The target is a cyclophilin TM1367-like domain-containing protein from Oceanospirillaceae; the sequence used here may be a single domain of it.

Target sequence: MNMLSVRINEQQVRLVLRNNQIARAIADIVPFKARVRRWGDTLMFDCPLPVIPQTNIGETELSPGDVAFWSDGSSIIMGFGPTPLSSGREIRLAHPSTVWADALDDLAAFADIRTGCEVEVDLETDLKHSPVKTASGQ

The starting design is a 63-residue minibinder: MDKIKEKVLGYDFFPKEYGPDDFTATFIDSYIDDDGNIMLVYDVILKNGHTFEFPVKKYDLEV

Modelled complex:
Amino acid sequence: MNMLSVRINEQQVRLVLRNNQIARAIADIVPFKARVRRWGDTLMFDCPLPVIPQTNIGETELSPGDVAFWSDGSSIIMGFGPTPLSSGREIRLAHPSTVWADALDDLAAFADIRTGCEVEVDLETDLKHSPVKTASGQ
Amino acid sequence: MDKIKEKVLGYDFFPKEYGPDDFTATFIDSYIDDDGNIMLVYDVILKNGHTFEFPVKKYDLEV
């Protein structure tokens, strides 16, 4: 199971990667750092992929826990509530984006994060279980 | 129209149905980005009550 961690200040959210080209491309460039921008109840930050995989379909509304990638802006988007385009409680995006990961932790942990905060995206090793193969020495 | 309003109107996440009279922009913060640029942060409040934060390079607001 491939997982990443997203850390901003003292908050950390674990992500489970979906099986798609965007998820693989992002996983190939970790660890990386960026600065977040706040847009309603979403945070966005640059994810400078050297080659952006082609996608045919993107989402314009996120479900809770969805973590998306906006290809034209090469940016990761995390939503935890309404946006400037929402008419209700939905997480409405400004641009179609591809969901590439599912958050294991509540993205609302980032609710107080403001523009300019540094984000780190790393491989998540604390949640991986080593295979329970009792090495017999051999 | 002042320069910050022009920049906000051109932001990729600015809602398309709104114009220059449909929001306010108030300076709230600054930081140094990873390239050493001084970034200014504006709180943008839309007529519908929604908000977002708009970062802009200080250099881009100066002539």

The site on the target includes the stretch from K33 to G40, the strand residues M44, W70, T115, G116 and E118, and loops around P84 and H95. Each trial alters the parent, meaning the best design so far. All structures and outcomes here are computed predictions rather than measurements, and real binding may differ.

## Trial 1: T51S

Binder T51, in the third strand, makes a backbone-to-backbone hydrogen bond with target G40. With serine here, the design is predicted to bind more weakly, and threonine stays. S51 makes the same bond, so the contacts do not explain the loss. Threonine's greater preference for strands may matter.

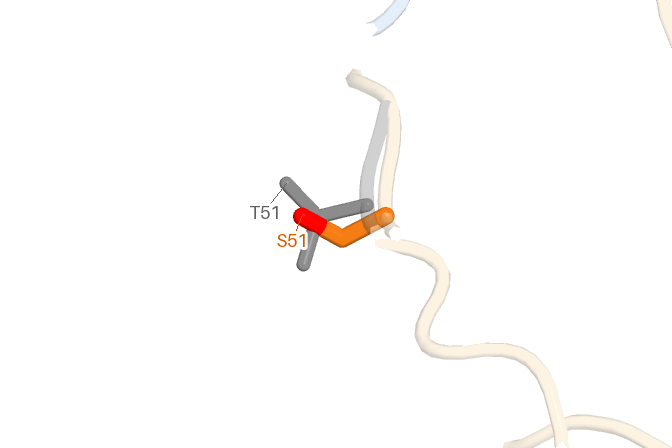
T51S, with no target residue near enough to draw; close-ups show the old side chain in gray, the new one in orange and any target residues in blue. Dashes in these pictures mark polar contacts in a single prediction; a bond that most other predictions lack is treated as absent in the text.

## Trial 2: D35N and V63Q

Both changes fall in binder loops, where neither D35 nor V63 has a lasting contact with the target. The predicted effect is positive, and both are carried forward. The new residues make no stable contacts either, so the interface offers no explanation, and neither change can be credited alone.

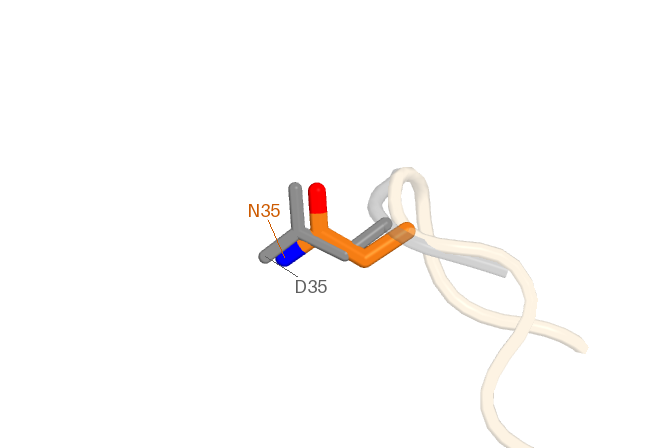
D35N, with no target residue close enough to show.

## Trial 3: F13N

Binder F13 reaches from a loop to lie among target W39, M44, W70, A94 and H95, with a backbone hydrogen bond to W39. Changing it to asparagine brings a large predicted loss, and the parent stands. The variant cannot be placed on the target with confidence. A small polar amide is probably a poor substitute for a ring in this largely hydrophobic pocket.

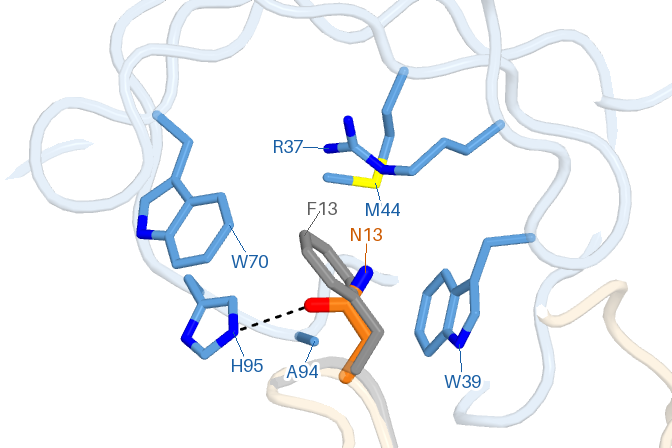
F13N among target R37, W39, M44, W70, A94 and H95.

## Trial 4: D34N

The binder's loop residue D34 forms a salt bridge with target R35, but also sits near the negatively charged target E118. Asparagine is expected to enhance affinity and becomes part of the parent. N34 hydrogen-bonds to R35. The neutral amide likely keeps a useful link to the arginine while removing repulsion from E118.

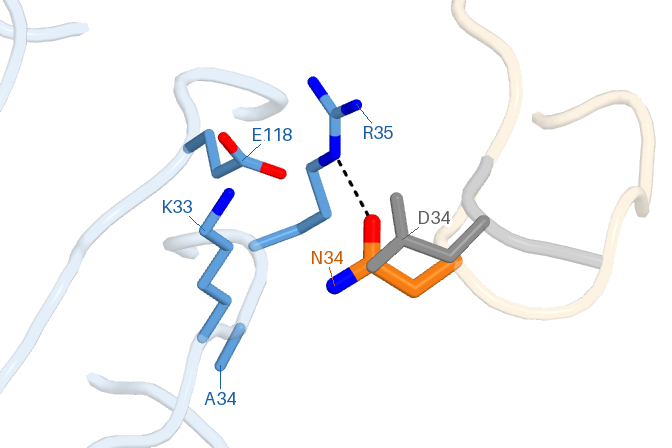
D34N beside target K33, A34, R35 and E118.

## Trial 5: Y31W

In the parent, Y31 of the first strand rests against target R35, T115 and G116. The modelled interaction gets much weaker with tryptophan, so the change is dropped. W31 touches the same residues and binder L46 gains contact with target P84, but the hydrogen bond from binder N34 to R35 disappears. The larger ring may disturb the fit around the arginine.

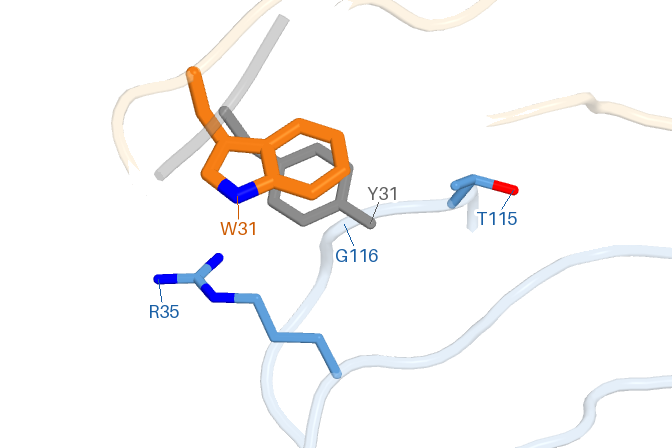
Y31W against target R35, T115 and G116.

## Trial 6: H50Y

H50, in the binder's third strand, hydrogen-bonds to the backbone of target T83 and S86 and lies against T83 and P84. The tyrosine variant is predicted to bind far more weakly and is set aside. Y50 keeps only the P84 contact, and binder T51 loses its backbone bond to target G40. Tyrosine seems unable to reproduce histidine's hydrogen bonds, and its bulk may shift the strand.

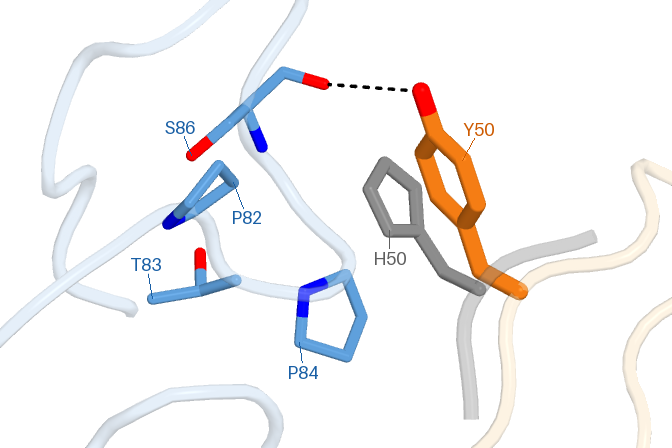
H50Y next to target P82, T83, P84 and S86.

## Trial 7: Y11Q

Binder Y11, in a loop, only grazes target R37 and M44. Glutamine is expected to reduce affinity sharply, so tyrosine remains. Q11 hydrogen-bonds to R37, and binder E53 gains a backbone bond to the same arginine. However, binder F13 loses its bond to target W39, and binder H50 loses both its bond and its packing with target T83. The tyrosine may help position the wider interface.

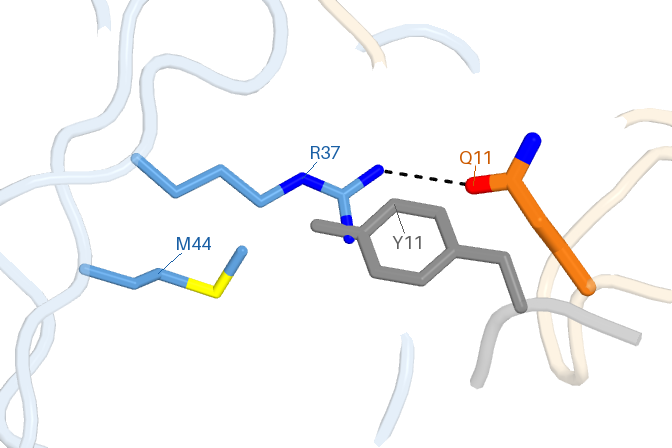
Y11Q near target R37 and M44.

## Trial 8: D12S and P55A

The binder's loop residue D12 leans on target W70 and has a backbone hydrogen bond to H95, while binder P55, in the third strand, contacts target R37 and T115. Together the changes give a predicted loss, and neither is kept. S12 retains the H95 bond without the W70 contact, and A55 merely brushes T115. Reduced packing is a plausible cause, at either position or both.

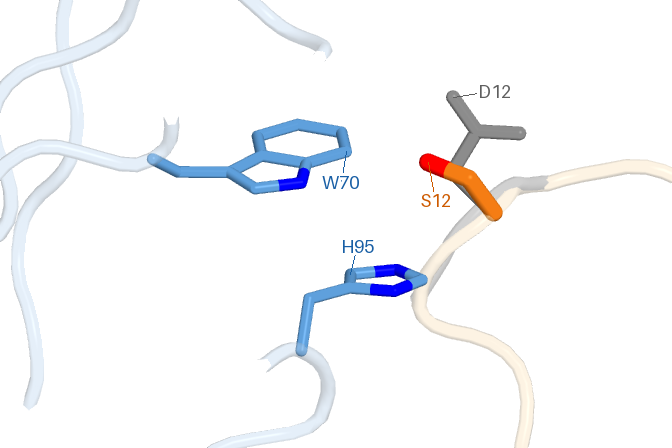
D12S with target W70 and H95.

## Trial 9: Y31L

Leucine replaces the binder tyrosine that covers target R35, T115 and G116. The predicted effect is strongly negative, leaving the parent as it is. L31 hardly reaches T115 and G116 and no longer meets R35, although binder N48 gains a hydrogen bond to the backbone of target P84. Taken with Y31W, this suggests that the patch suits a flat ring of about tyrosine's size.

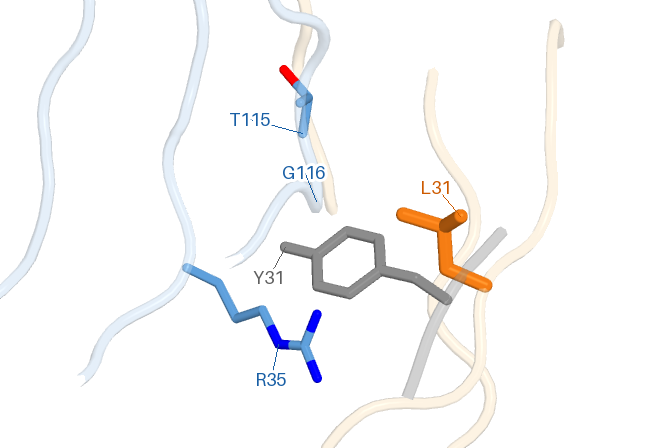
Y31L facing target R35, T115 and G116.

## Trial 10: I32Y and V41N

Binder I32, in the first strand, makes glancing contact with target R35, and binder V41, in the second, sits against target T115. The modelled interaction becomes much weaker, and both changes are discarded. Y32 and N41 have the same contacts as the old residues, which leaves the result unexplained. Losing β-branched hydrophobic side chains might unsettle the sheet, but the two effects cannot be separated.

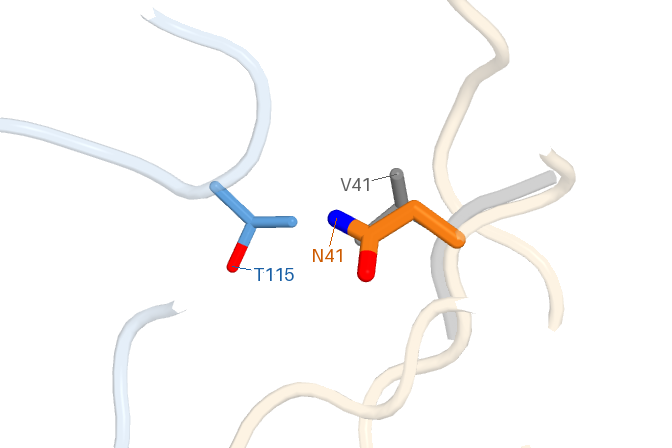
V41N beside target T115.

## Trial 11: I32V

This change trims one carbon from binder I32, at the fringe of target R35. Predicted binding is about the same, and the parent keeps isoleucine. V32 also just skims R35. Valine presumably serves as well because it too is β-branched and hydrophobic, and there is little contact to lose.

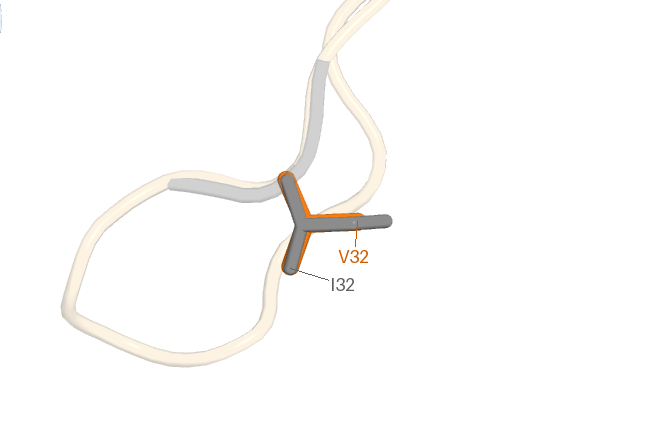
I32V, with no target residue within drawing range.

## Trial 12: P55Q

The ring of binder P55 lies against target R37 and T115. Glutamine produces a large predicted loss and is not adopted. Q55 still meets both residues, so no missing contact accounts for the outcome. Proline's compact shape and constrained backbone may help hold this part of the third strand in place.

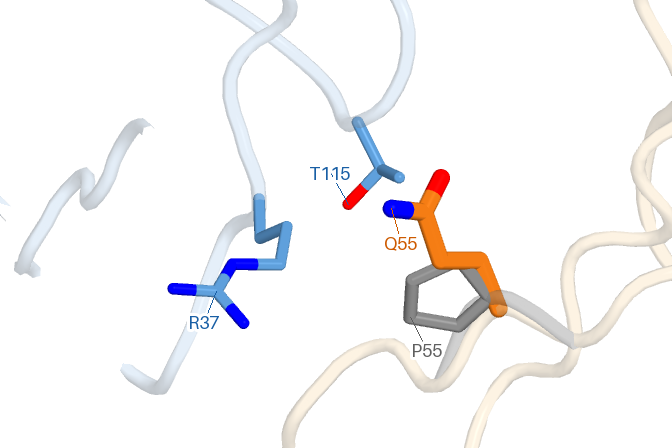
P55Q with target R37 and T115.

## Trial 13: F13H

Histidine takes the place of binder F13 in the pocket formed by target W39, M44, W70, A94 and H95. The design is predicted to bind more tightly and becomes the parent. H13 keeps the backbone bond to W39 and all the packing except that with H95. Its binder neighbors now engage target R37: Y11 by a hydrogen bond and packing, D12 by a salt bridge. Unlike asparagine, histidine still offers the pocket an aromatic ring, and being smaller than phenylalanine may let the loop settle toward R37.

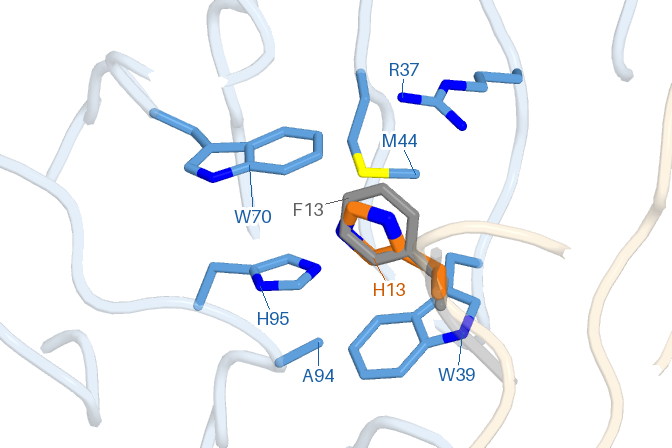
F13H among target R37, W39, M44, W70, A94 and H95.

## Trial 14: Y11W

Binder Y11 now lies along target R37 and hydrogen-bonds to it. Tryptophan is expected to reduce affinity greatly, and tyrosine is retained. W11 contacts target R37, W39 and M44, but the hydrogen bond is gone, as is the salt bridge from binder D12 to R37. Considering Y11Q as well, the position seems to need tyrosine's combination of a medium-sized ring and a polar tip.

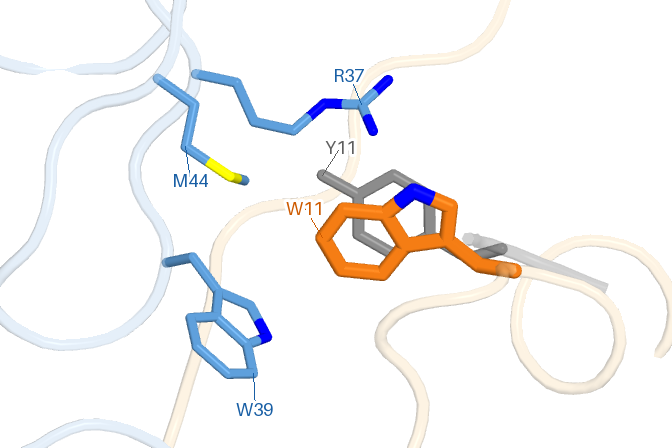
Y11W against target R37, W39 and M44.

## Trial 15: H50Q

Glutamine replaces binder H50, which touches target T83 and P84 and bonds to the backbone of T83 and S86. The modelled interaction gets weaker, so histidine stays. Q50, like Y50, holds only the P84 contact. Being polar is apparently not enough without histidine's geometry. The bond between binder T51 and target G40 survives here, which may be why the loss is smaller than with tyrosine.

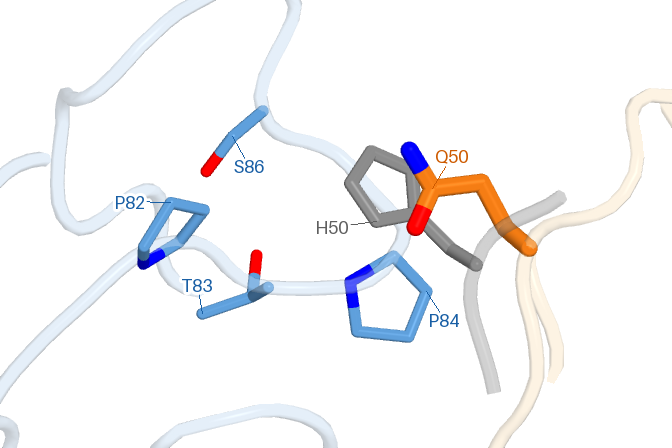
H50Q beside target P82, T83, P84 and S86.

## Trial 16: E53D

Binder E53, in the third strand, pairs its backbone with that of target R38, packs against R38 and T115, and hydrogen-bonds to both the backbone and side chain of T115. Shortening it to aspartate has a negative predicted effect, and the parent is unchanged. D53 preserves all these contacts, so they give no clear cause. The longer glutamate may simply reach T115 with less strain.

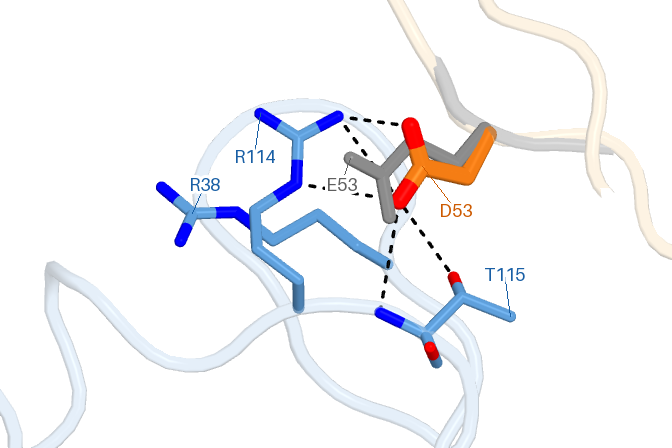
E53D near target R38, R114 and T115.

## Trial 17: L46Y

In the parent, L46 of the second strand has only marginal contact with target P84. With tyrosine, the design is predicted to bind much more weakly and is not taken forward. Y46 packs more fully against P84, but binder T51 loses its backbone bond to target G40. As with H50Y, added bulk near this target loop may pry the backbones apart.

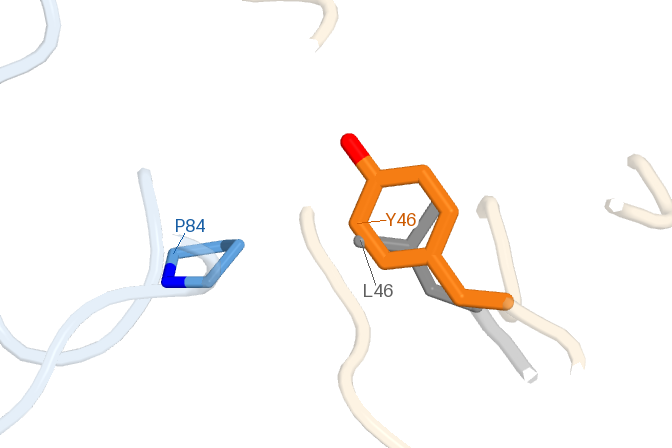
L46Y next to target P84.

## Trial 18: Y11W and Y31S

Two binder tyrosines change at once: Y11, which touches and hydrogen-bonds to target R37, and Y31, which covers target R35, T115 and G116. The result is a large predicted loss, and neither change is kept. No reliable bound arrangement emerges, so new contacts cannot be assigned. Y11W is already very unfavorable alone; removing the ring at 31 may add to that, though Y31S is not tested separately.

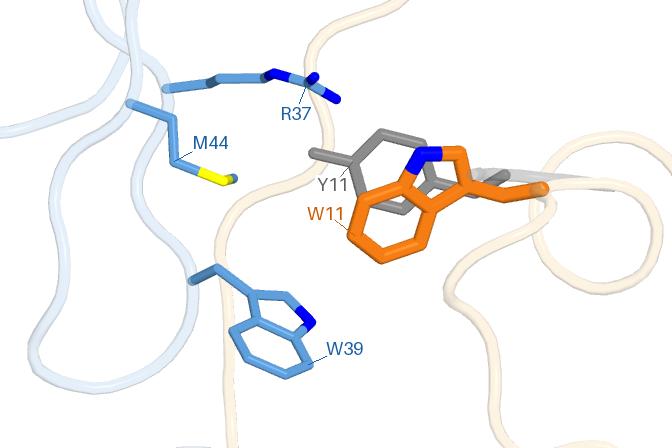
Y11W, with the variant laid onto the parent's pose, beside target R37, W39 and M44.

## The final design

The best design overall comes from trial 13 and carries F13H, D34N, D35N and V63Q. It is predicted to bind much more tightly than the starting design, and its interface is modelled with confidence.

Final sequence: MDKIKEKVLGYDHFPKEYGPDDFTATFIDSYIDNNGNIMLVYDVILKNGHTFEFPVKKYDLEQ

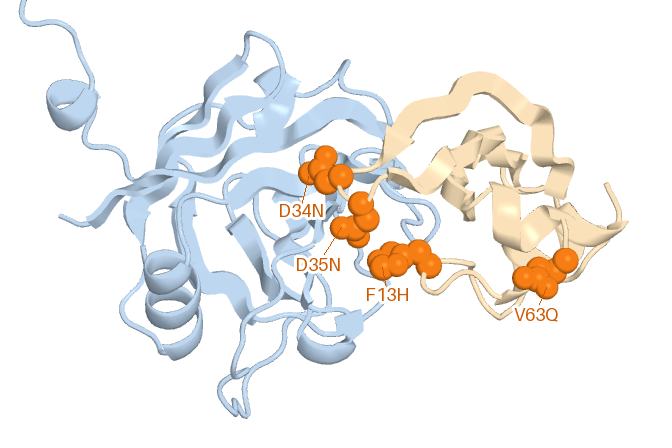
The whole final complex, with the target in pale blue, the binder in pale orange and the side chains that differ from the start as orange spheres.

## What this target wants from a binder

The predictions favor an aromatic ring at binder position 13, in the pocket of target W39, M44, W70 and A94, with histidine ahead of phenylalanine. Beside it, binder Y11 and D12 hold target R37. On the patch of target R35, T115 and G116, tyrosine is the preferred residue at binder 31. At binder 34, a neutral hydrogen-bonding side chain does better than an acid, probably because target E118 is close.

The binder's third strand supplies backbone bonds to target G40 and R38. Along it, the predictions favor histidine at 50 for the target's T83 to S86 loop, threonine at 51, glutamate at 53 and proline at 55. Binder F52, P15 and V41 add nonpolar packing, though none is tested alone, and the peripheral position 32 accepts isoleucine or valine.

The changes to avoid, by these predictions, are removing the rings at binder 11, 13, 31 and 50 and adding bulk at 11, 31, 46 or 50. Extra packing is not expected to help when it comes at the cost of existing hydrogen bonds.